The target is acetyl-CoA synthetase, possibly a single domain of it.

Target sequence: MTAIKKAYPDAKIEGVSVQQMARPGVEVIIGMSKDAQFGPVIMFGLGGILVEILKDVSFRIVPLEKRDAREMIKEIKGYPVLEGYRGQEAVDIKNLEELILKVSAFVERHPEIDELDLNPVFAYSDGATAVDARVILGEE

Starting antibody Fv, numbered sequentially along each chain: VH: QVQLVQSGAEVKKPGASVKVSCKASGYTFTDRAIHWVRQAPGQGLEYMGWIYPKNGDTNYAQKFQGRVTMTRDTSISTVYMEVRRLRSDDTAVYYCATGRFGLDVWGQGTLVTVSS VL: DIVMTQSPSSLSASVGDRVTITCRASQNIGNSLHWYQHEPGKAPKLLIYAARFVKGGVTSRFSGSGSGTDFTLTISTLQPEDFATYYCLQLYDILYTFGGGTKVDIK

Predicted starting complex, target first:
């Protein structure tokens, strides 16, 4: 019995949504969806309308190594925002790498998860907070 | 699960307007843009534009600029797409779409027939 | 606007055939390209996202490749349910553009 089924003992549920209030920070998105050929694939990008429309996101196949997490963060066109664009404090990139690696490990341990979204995640110079988390389970 | 449900088929005369609704469920309505796409008989898919429900921002493909207006009502998680000054070549199935990848969850489509 | 030129516009094929459809962008769009399957009377279905990733629940017979300006959708072993029209979509620009479509018919 997975942690999700332990909290929600019904055999087939579509998903779980968790929301928190958080202080302002740089908005990012971390997600997972299954690829028919490669299995679980992690997605990373900035939030907001331009990312929602322009889809400035990067992808890596689970499981991720440290290099994968580092490279996928730097790969997005919006990466300068995380470095402290226009006098803003730089985001703790290492913390974001760790969060991505934790998501990779989590979805690897839970193959019943069909989709996962952490959107938004507010990233700060001293950490990160997921404000909304959604998990969608597969049919079986 | 994310779902988009559109209003029913419409029959209109040239010169009239049509307003198609698209009701969203299964996600936080304000978090994702909703896109509109149409397909006229015998034609390919044609992208019309988008609305971002959080703030109501819109952007329309050049062909539709000045004739199309998209609006939203966040209280009922619904967007509307209006085409004014209808012509016979506006006969098409109109789709709304949204999702993680932009256009991965689609409404069922709304047939709009413009005939004299 | 970014123009997406899709070829062929139609093709005839038999069950079991390998089918290749191409899409060319008028400028470099990186990997910001999706592939859709569309059957009359149904909503379009996302098959491939970001040029090469297969959407969950889509059969592994479908694959995508390419980046920049040249992209390919491949159906490795055509099945009866694969007779449909296929579209590429660029998502690089603030306004998206579909290719003209490729109708795959029974030979």

All structures here are predicted, and every effect on binding is inferred from those models rather than measured.

## Step 1: heavy-chain H35E

Heavy-chain His35, in CDR-H1, makes only glancing contact with target Ile53. The H35E variant probably binds the target far worse, according to the prediction, and the starting design remains the incumbent. The variant has no reliable pose from which to read contacts. A plausible cause is the cost of burying a carboxylate beside a hydrophobic side chain.

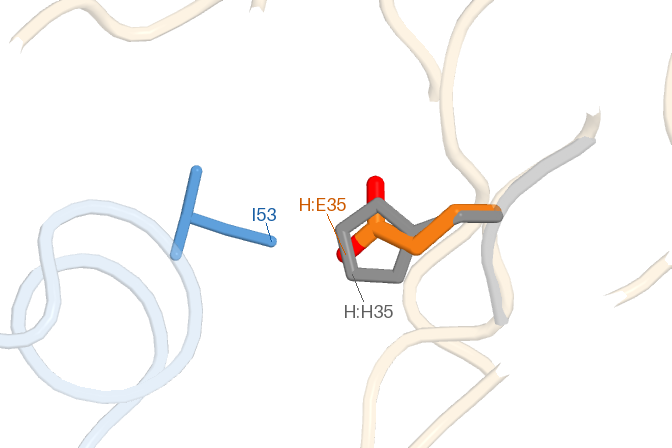
Heavy-chain H35E, laid onto the earlier design's pose near target Ile53, with the old side chain in gray, the new one in orange and target residues in blue. In every panel, a dashed line is a polar contact in that particular model; a bond that most other predictions lack is treated as absent in the text.

## Step 2: heavy-chain R32Y, light-chain L91G and I94L

Heavy-chain Arg32 forms a salt bridge with target Asp117. In CDR-L3, light-chain Leu91 and Ile94 both graze target Ile53 and Leu54, and Leu91 also reaches Lys55. In this model, R32Y, L91G and I94L together appear to leave the binder much worse at binding the target, and all are dropped. The complex cannot be modelled with confidence. Tyrosine cannot keep the salt bridge, and glycine may loosen the light-chain loop, but the individual effects are not separable.

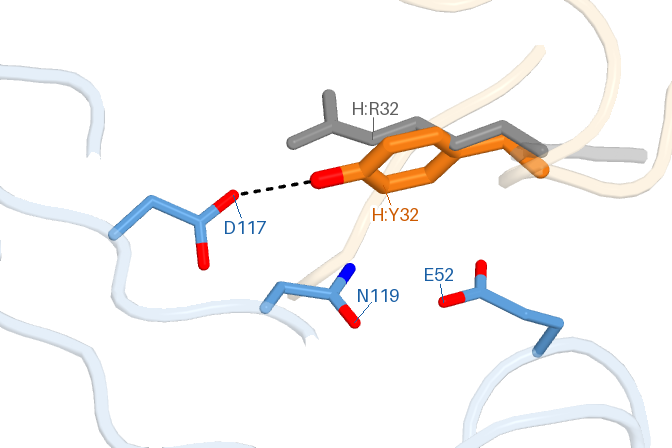
Heavy-chain R32Y with target Glu52, Asp117 and Asn119.

## Step 3: heavy-chain F101W and G102Y, light-chain F53L

In CDR-H3, heavy-chain Phe101 rests against target Phe59, while Gly102 only brushes target Lys55. Light-chain Phe53, in CDR-L2, contacts target Asp35, Phe38, Val41, Phe59 and Ile61. Introduced into the incumbent, F101W, G102Y and F53L produce a large predicted gain in binding, and this variant becomes the incumbent.

Heavy-chain Trp101 spreads across target Ile29, Ile30, Gly31, Met43, Phe44, Val51 and Val57. Heavy-chain Tyr102 hydrogen-bonds to target Ser33 and lies against Met43, while light-chain Leu53 retains target Phe38 and Phe59. The backbone of heavy-chain Gly99 also gains a hydrogen bond to target Lys55. The larger CDR-H3 aromatics plausibly cover a hydrophobic surface that was underused, although no mutation can be credited alone.

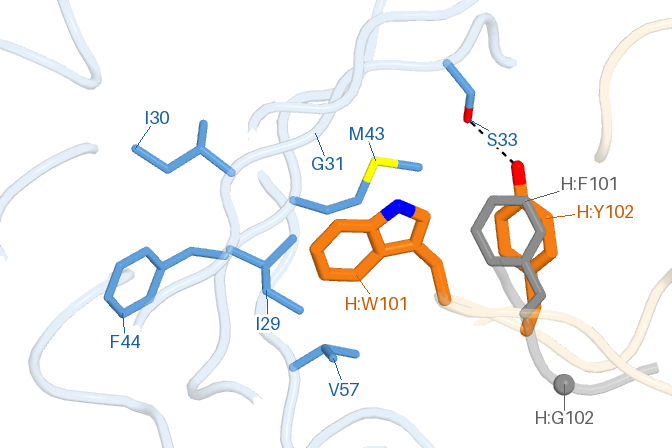
Heavy-chain F101W and G102Y with target Ile29, Ile30, Gly31, Ser33, Met43, Phe44 and Val57.

## Step 4: light-chain L95P

Light-chain Leu95, in CDR-L3, has no persistent contact with the target. The L95P variant is predicted to bind the target better, and it is carried forward.

Pro95 makes no steady contact either. Elsewhere, heavy-chain Trp101 and Tyr102 both gain target Phe59, while Trp101 loses target Ile30 and light-chain Tyr96 stops packing against target Ile53. Proline is common at this position in kappa light chains, and it may help indirectly by setting the shape of the loop.

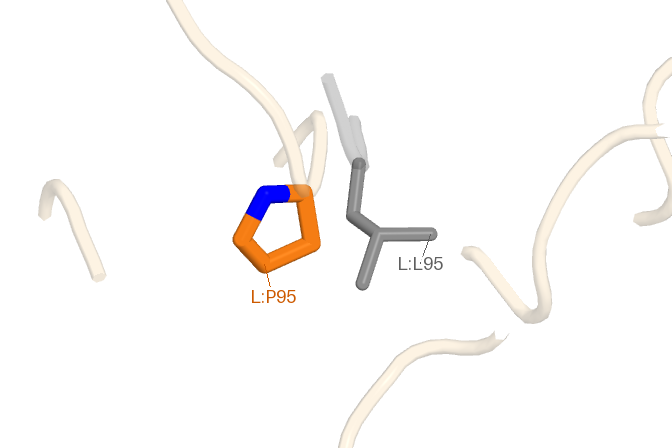
Light-chain L95P, with no target residue close enough to be drawn.

## Step 5: heavy-chain Y27R

Heavy-chain Tyr27, in CDR-H1, does not regularly touch the target. In this model, Y27R appears to leave the binder no better or worse at binding, so the incumbent stands. Arg27 likewise finds no lasting partner. Heavy-chain Arg32 gains a salt bridge with target Glu52, and heavy-chain Tyr102 loses target Met43. These shifts may offset each other, or may simply matter little.

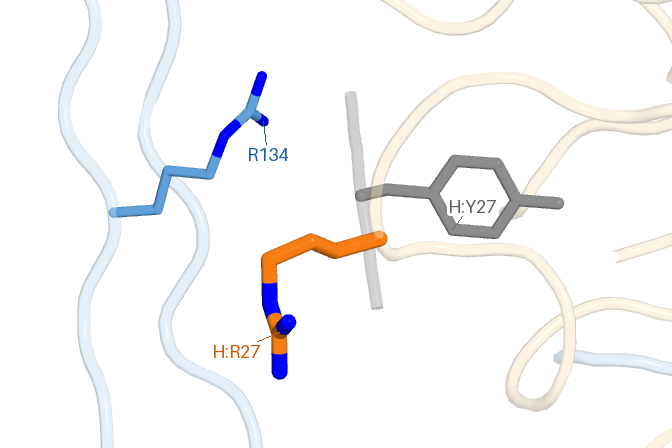
Heavy-chain Y27R with target Arg134.

## Step 6: heavy-chain Y52T

Heavy-chain Tyr52, in CDR-H2, lies against Ile49, Glu52 and Ile53 on a target helix. Introduced into the incumbent, Y52T produces a computed loss in binding and is discarded. Thr52 keeps only target Ile53. Its short side chain apparently cannot span the helix face that the aromatic ring covers.

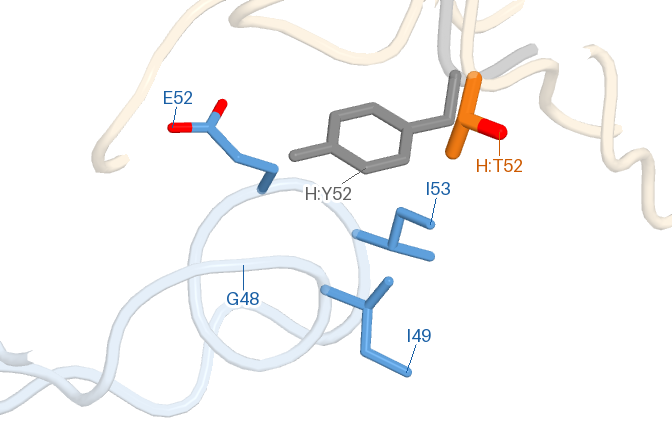
Heavy-chain Y52T with target Gly48, Ile49, Glu52 and Ile53.

## Step 7: light-chain Y49K

Light-chain Tyr49, a framework residue just before CDR-L2, packs against target Phe59. The Y49K variant is expected to bind the target far worse, and Tyr49 stays.

Lys49 hydrogen-bonds to target Ser33 but gives up Phe59, as do heavy-chain Trp101 and Tyr102. Light-chain Leu53 shifts from target Ile61 toward Asp35 and Val41. The charged side chain seems to break up the aromatic cluster around target Phe59, a loss that the new hydrogen bond does not repay.

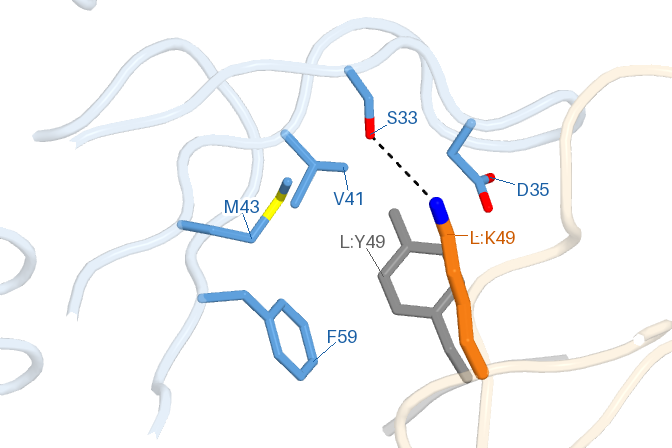
Light-chain Y49K with target Ser33, Asp35, Val41, Met43 and Phe59.

## Step 8: heavy-chain G26E, light-chain V54W and K55I

Heavy-chain Gly26 grazes target Arg134, and light-chain Lys55 grazes target Lys34 and Ala36. Light-chain Val54 uses its backbone to hydrogen-bond with target Asp35 and the backbone of Ala36, and it packs against Ala36 and Gln37. In this model, G26E, V54W and K55I appear to leave the binder worse at binding, and none is retained.

Neither heavy-chain Glu26 nor light-chain Ile55 holds a target contact. Light-chain Trp54 adds target Phe38 but loses the backbone pairing with Ala36. Bulk may disturb the close fit to this target loop, though the other mutations could contribute.

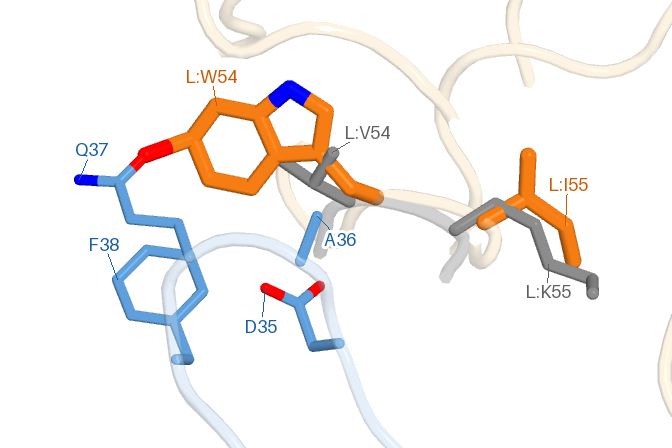
Light-chain V54W and K55I with target Asp35, Ala36, Gln37 and Phe38.

## Step 9: light-chain N31D, Y49F and L53F

In the light chain, Asn31 lightly touches target Glu75, Tyr49 contacts target Phe59, and Leu53 contacts target Phe38, Phe59 and Ile61. Introduced into the incumbent, N31D, Y49F and L53F produce a predicted loss in binding, and the set is rejected.

Light-chain Asp31 has no steady contact, Phe49 keeps target Phe59, and the restored Phe53 adds target Asp35 and Val41. Light-chain Val54 loses target Gln37. These contacts do not clearly explain the loss, although an acid near target Glu75 or the missing tyrosine hydroxyl could play a part.

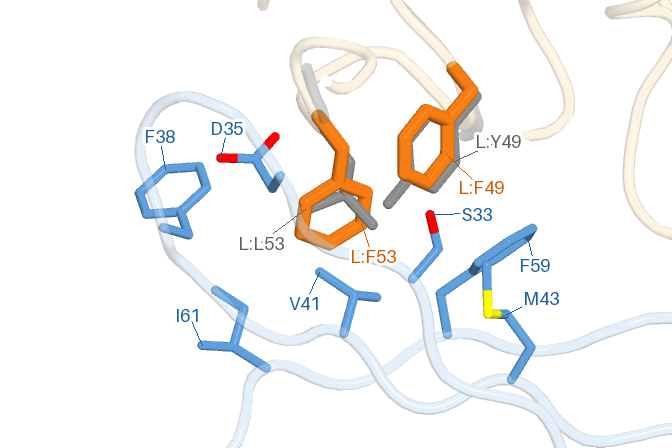
Light-chain L53F and Y49F with target Ser33, Asp35, Phe38, Val41, Met43, Phe59 and Ile61.

## Step 10: heavy-chain H35F

Heavy-chain His35 sits in marginal contact with target Glu52, Ile53 and Lys55. The H35F variant probably binds the target better, by the prediction, and it becomes the incumbent.

Heavy-chain Phe35 packs against target Ile53 and Lys55, although heavy-chain Tyr102 loses target Met43. A nonpolar ring suits both the isoleucine and the aliphatic stem of the lysine. Together with the H35E result, this suggests that the site favors hydrophobic packing over a polar or acidic group.

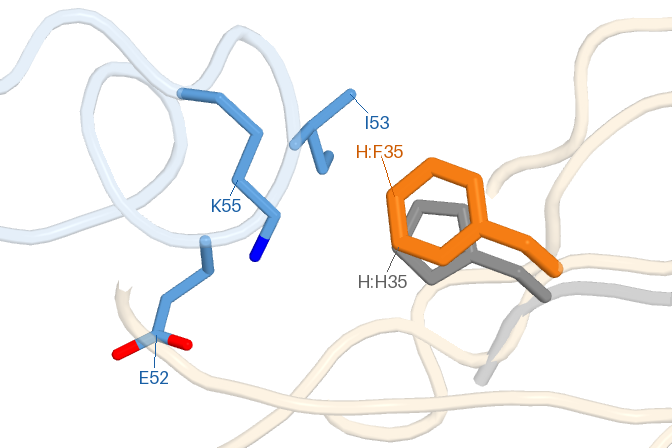
Heavy-chain H35F with target Glu52, Ile53 and Lys55.

## Step 11: heavy-chain R100K, light-chain N31D and G56Y

Heavy-chain Arg100 forms salt bridges with target Glu52 and Asp117, lies along Ile29 and Val51, and hydrogen-bonds through its backbone to Lys55. Light-chain Asn31 brushes target Glu75, and light-chain Gly56 brushes target Lys34 and Ala36. In this model, R100K, N31D and G56Y appear to weaken binding, so the incumbent is unchanged.

Heavy-chain Lys100 keeps target Asp117 and Lys55 but loses the Glu52 bridge and the packing, and heavy-chain Trp101 exchanges target Phe44 for Gly31. Light-chain Asp31 brings a like charge close to target Glu75, while light-chain Tyr56 packs against target Lys34. The loss of arginine's broad guanidinium group and the new repulsion are both plausible causes, but neither is isolated.

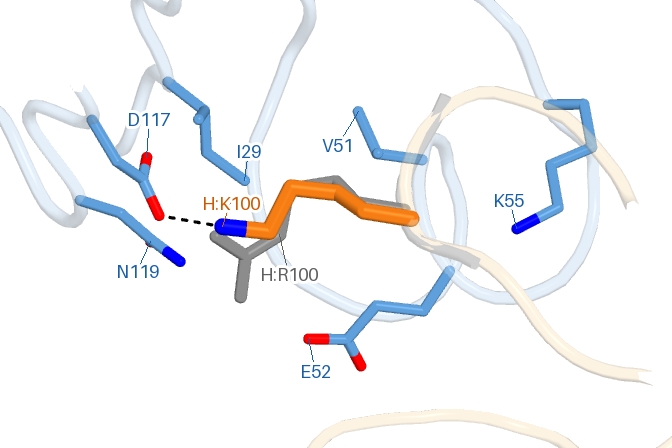
Heavy-chain R100K with target Ile29, Val51, Glu52, Lys55, Asp117 and Asn119.

## Step 12: light-chain A50Y

Light-chain Ala50, in CDR-L2, sits against target Phe59. Introduced into the incumbent, A50Y produces a large modelled loss in binding and is not kept.

Tyr50 itself contacts target Met43, Val57 and Phe59. However, heavy-chain Trp101 and Tyr102 and light-chain Tyr49 all lose target Phe59. The added ring probably crowds its neighbors out of the cluster, which minor gains elsewhere do not offset.

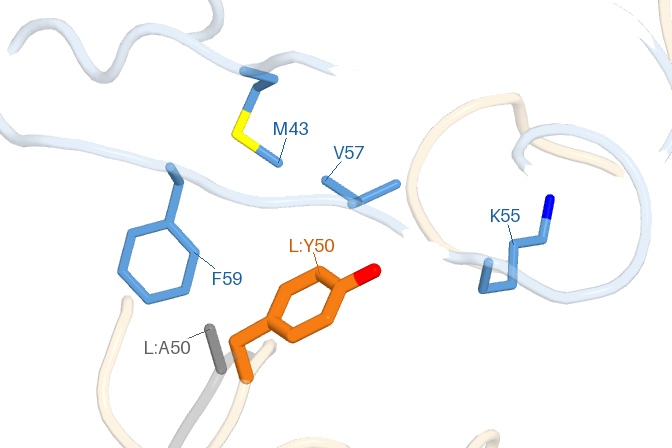
Light-chain A50Y with target Met43, Lys55, Val57 and Phe59.

## Step 13: heavy-chain L103Y

Heavy-chain Leu103, in CDR-H3, makes slight contact with target Lys55. The L103Y variant is predicted to bind the target worse, and leucine is retained. Tyr103 packs against target Lys55, so the contacts do not account for the result. The larger ring may fit poorly at the base of the loop.

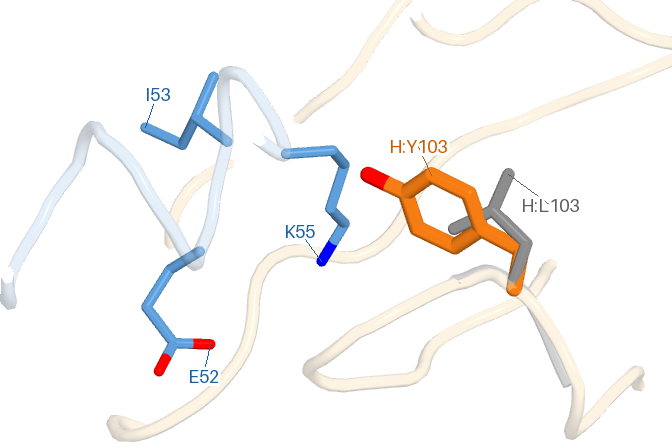
Heavy-chain L103Y with target Glu52, Ile53 and Lys55.

## Step 14: light-chain L53N

Light-chain Leu53 nestles against target Phe38, Phe59 and Ile61. In this model, L53N appears to leave the binder far worse at binding, and the incumbent holds. Asn53 only skims target Asp35, Phe38, Val41 and Ile61, and it no longer reaches Phe59. Asparagine is close to leucine in size, so its polarity is the likely mismatch with this hydrophobic patch.

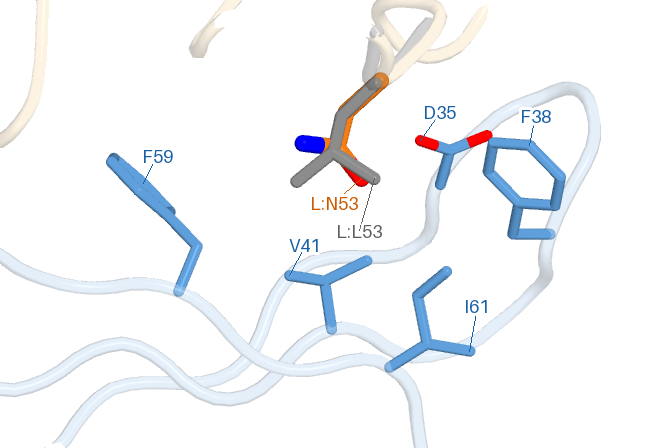
Light-chain L53N with target Asp35, Phe38, Val41, Phe59 and Ile61.

## Resulting design

The best design is the incumbent from step 10, carrying heavy-chain H35F, F101W and G102Y and light-chain F53L and L95P. Its interface is modelled with confidence, and it is predicted to bind far better than the starting design.

Final sequence: VH: QVQLVQSGAEVKKPGASVKVSCKASGYTFTDRAIFWVRQAPGQGLEYMGWIYPKNGDTNYAQKFQGRVTMTRDTSISTVYMEVRRLRSDDTAVYYCATGRWYLDVWGQGTLVTVSS VL: DIVMTQSPSSLSASVGDRVTITCRASQNIGNSLHWYQHEPGKAPKLLIYAARLVKGGVTSRFSGSGSGTDFTLTISTLQPEDFATYYCLQLYDIPYTFGGGTKVDIK

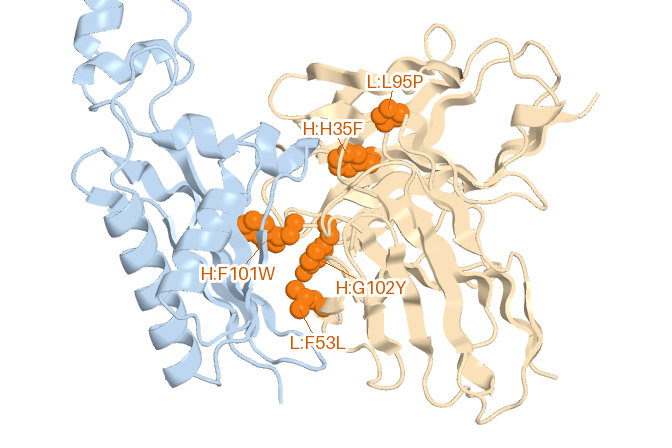
The whole final complex, with the target in pale blue, the binder in pale orange and the side chains that differ from the start as orange spheres.

## What the predictions favor

The predictions favor hydrophobic coverage of the target's strands, centered on Phe59. Heavy-chain Trp101 spans the surface from target Ile29 and Met43 to Phe59, where heavy-chain Tyr102 and light-chain Tyr49 join it. Beside these rings, light-chain position 50 is best kept small, and light-chain position 53 needs a nonpolar side chain such as leucine.

On the target helix around Ile53, the models favor aromatics at heavy-chain positions 35 and 52. Heavy-chain Arg100 supplies the charge pairing with target Glu52 and Asp117, and light-chain Val54 provides backbone hydrogen bonds to the target loop at Asp35 and Ala36. Proline at light-chain position 95 appears to help without touching the target.

The predictions disfavor charged or polar side chains at heavy-chain position 35 and light-chain positions 49 and 53, and extra bulk at light-chain position 50 or heavy-chain position 103. Evidence from combined mutations also cautions, less firmly, against replacing heavy-chain Arg32 or Arg100 and against placing an acid near target Glu75. A new contact is unlikely to pay if it displaces the aromatic cluster around target Phe59.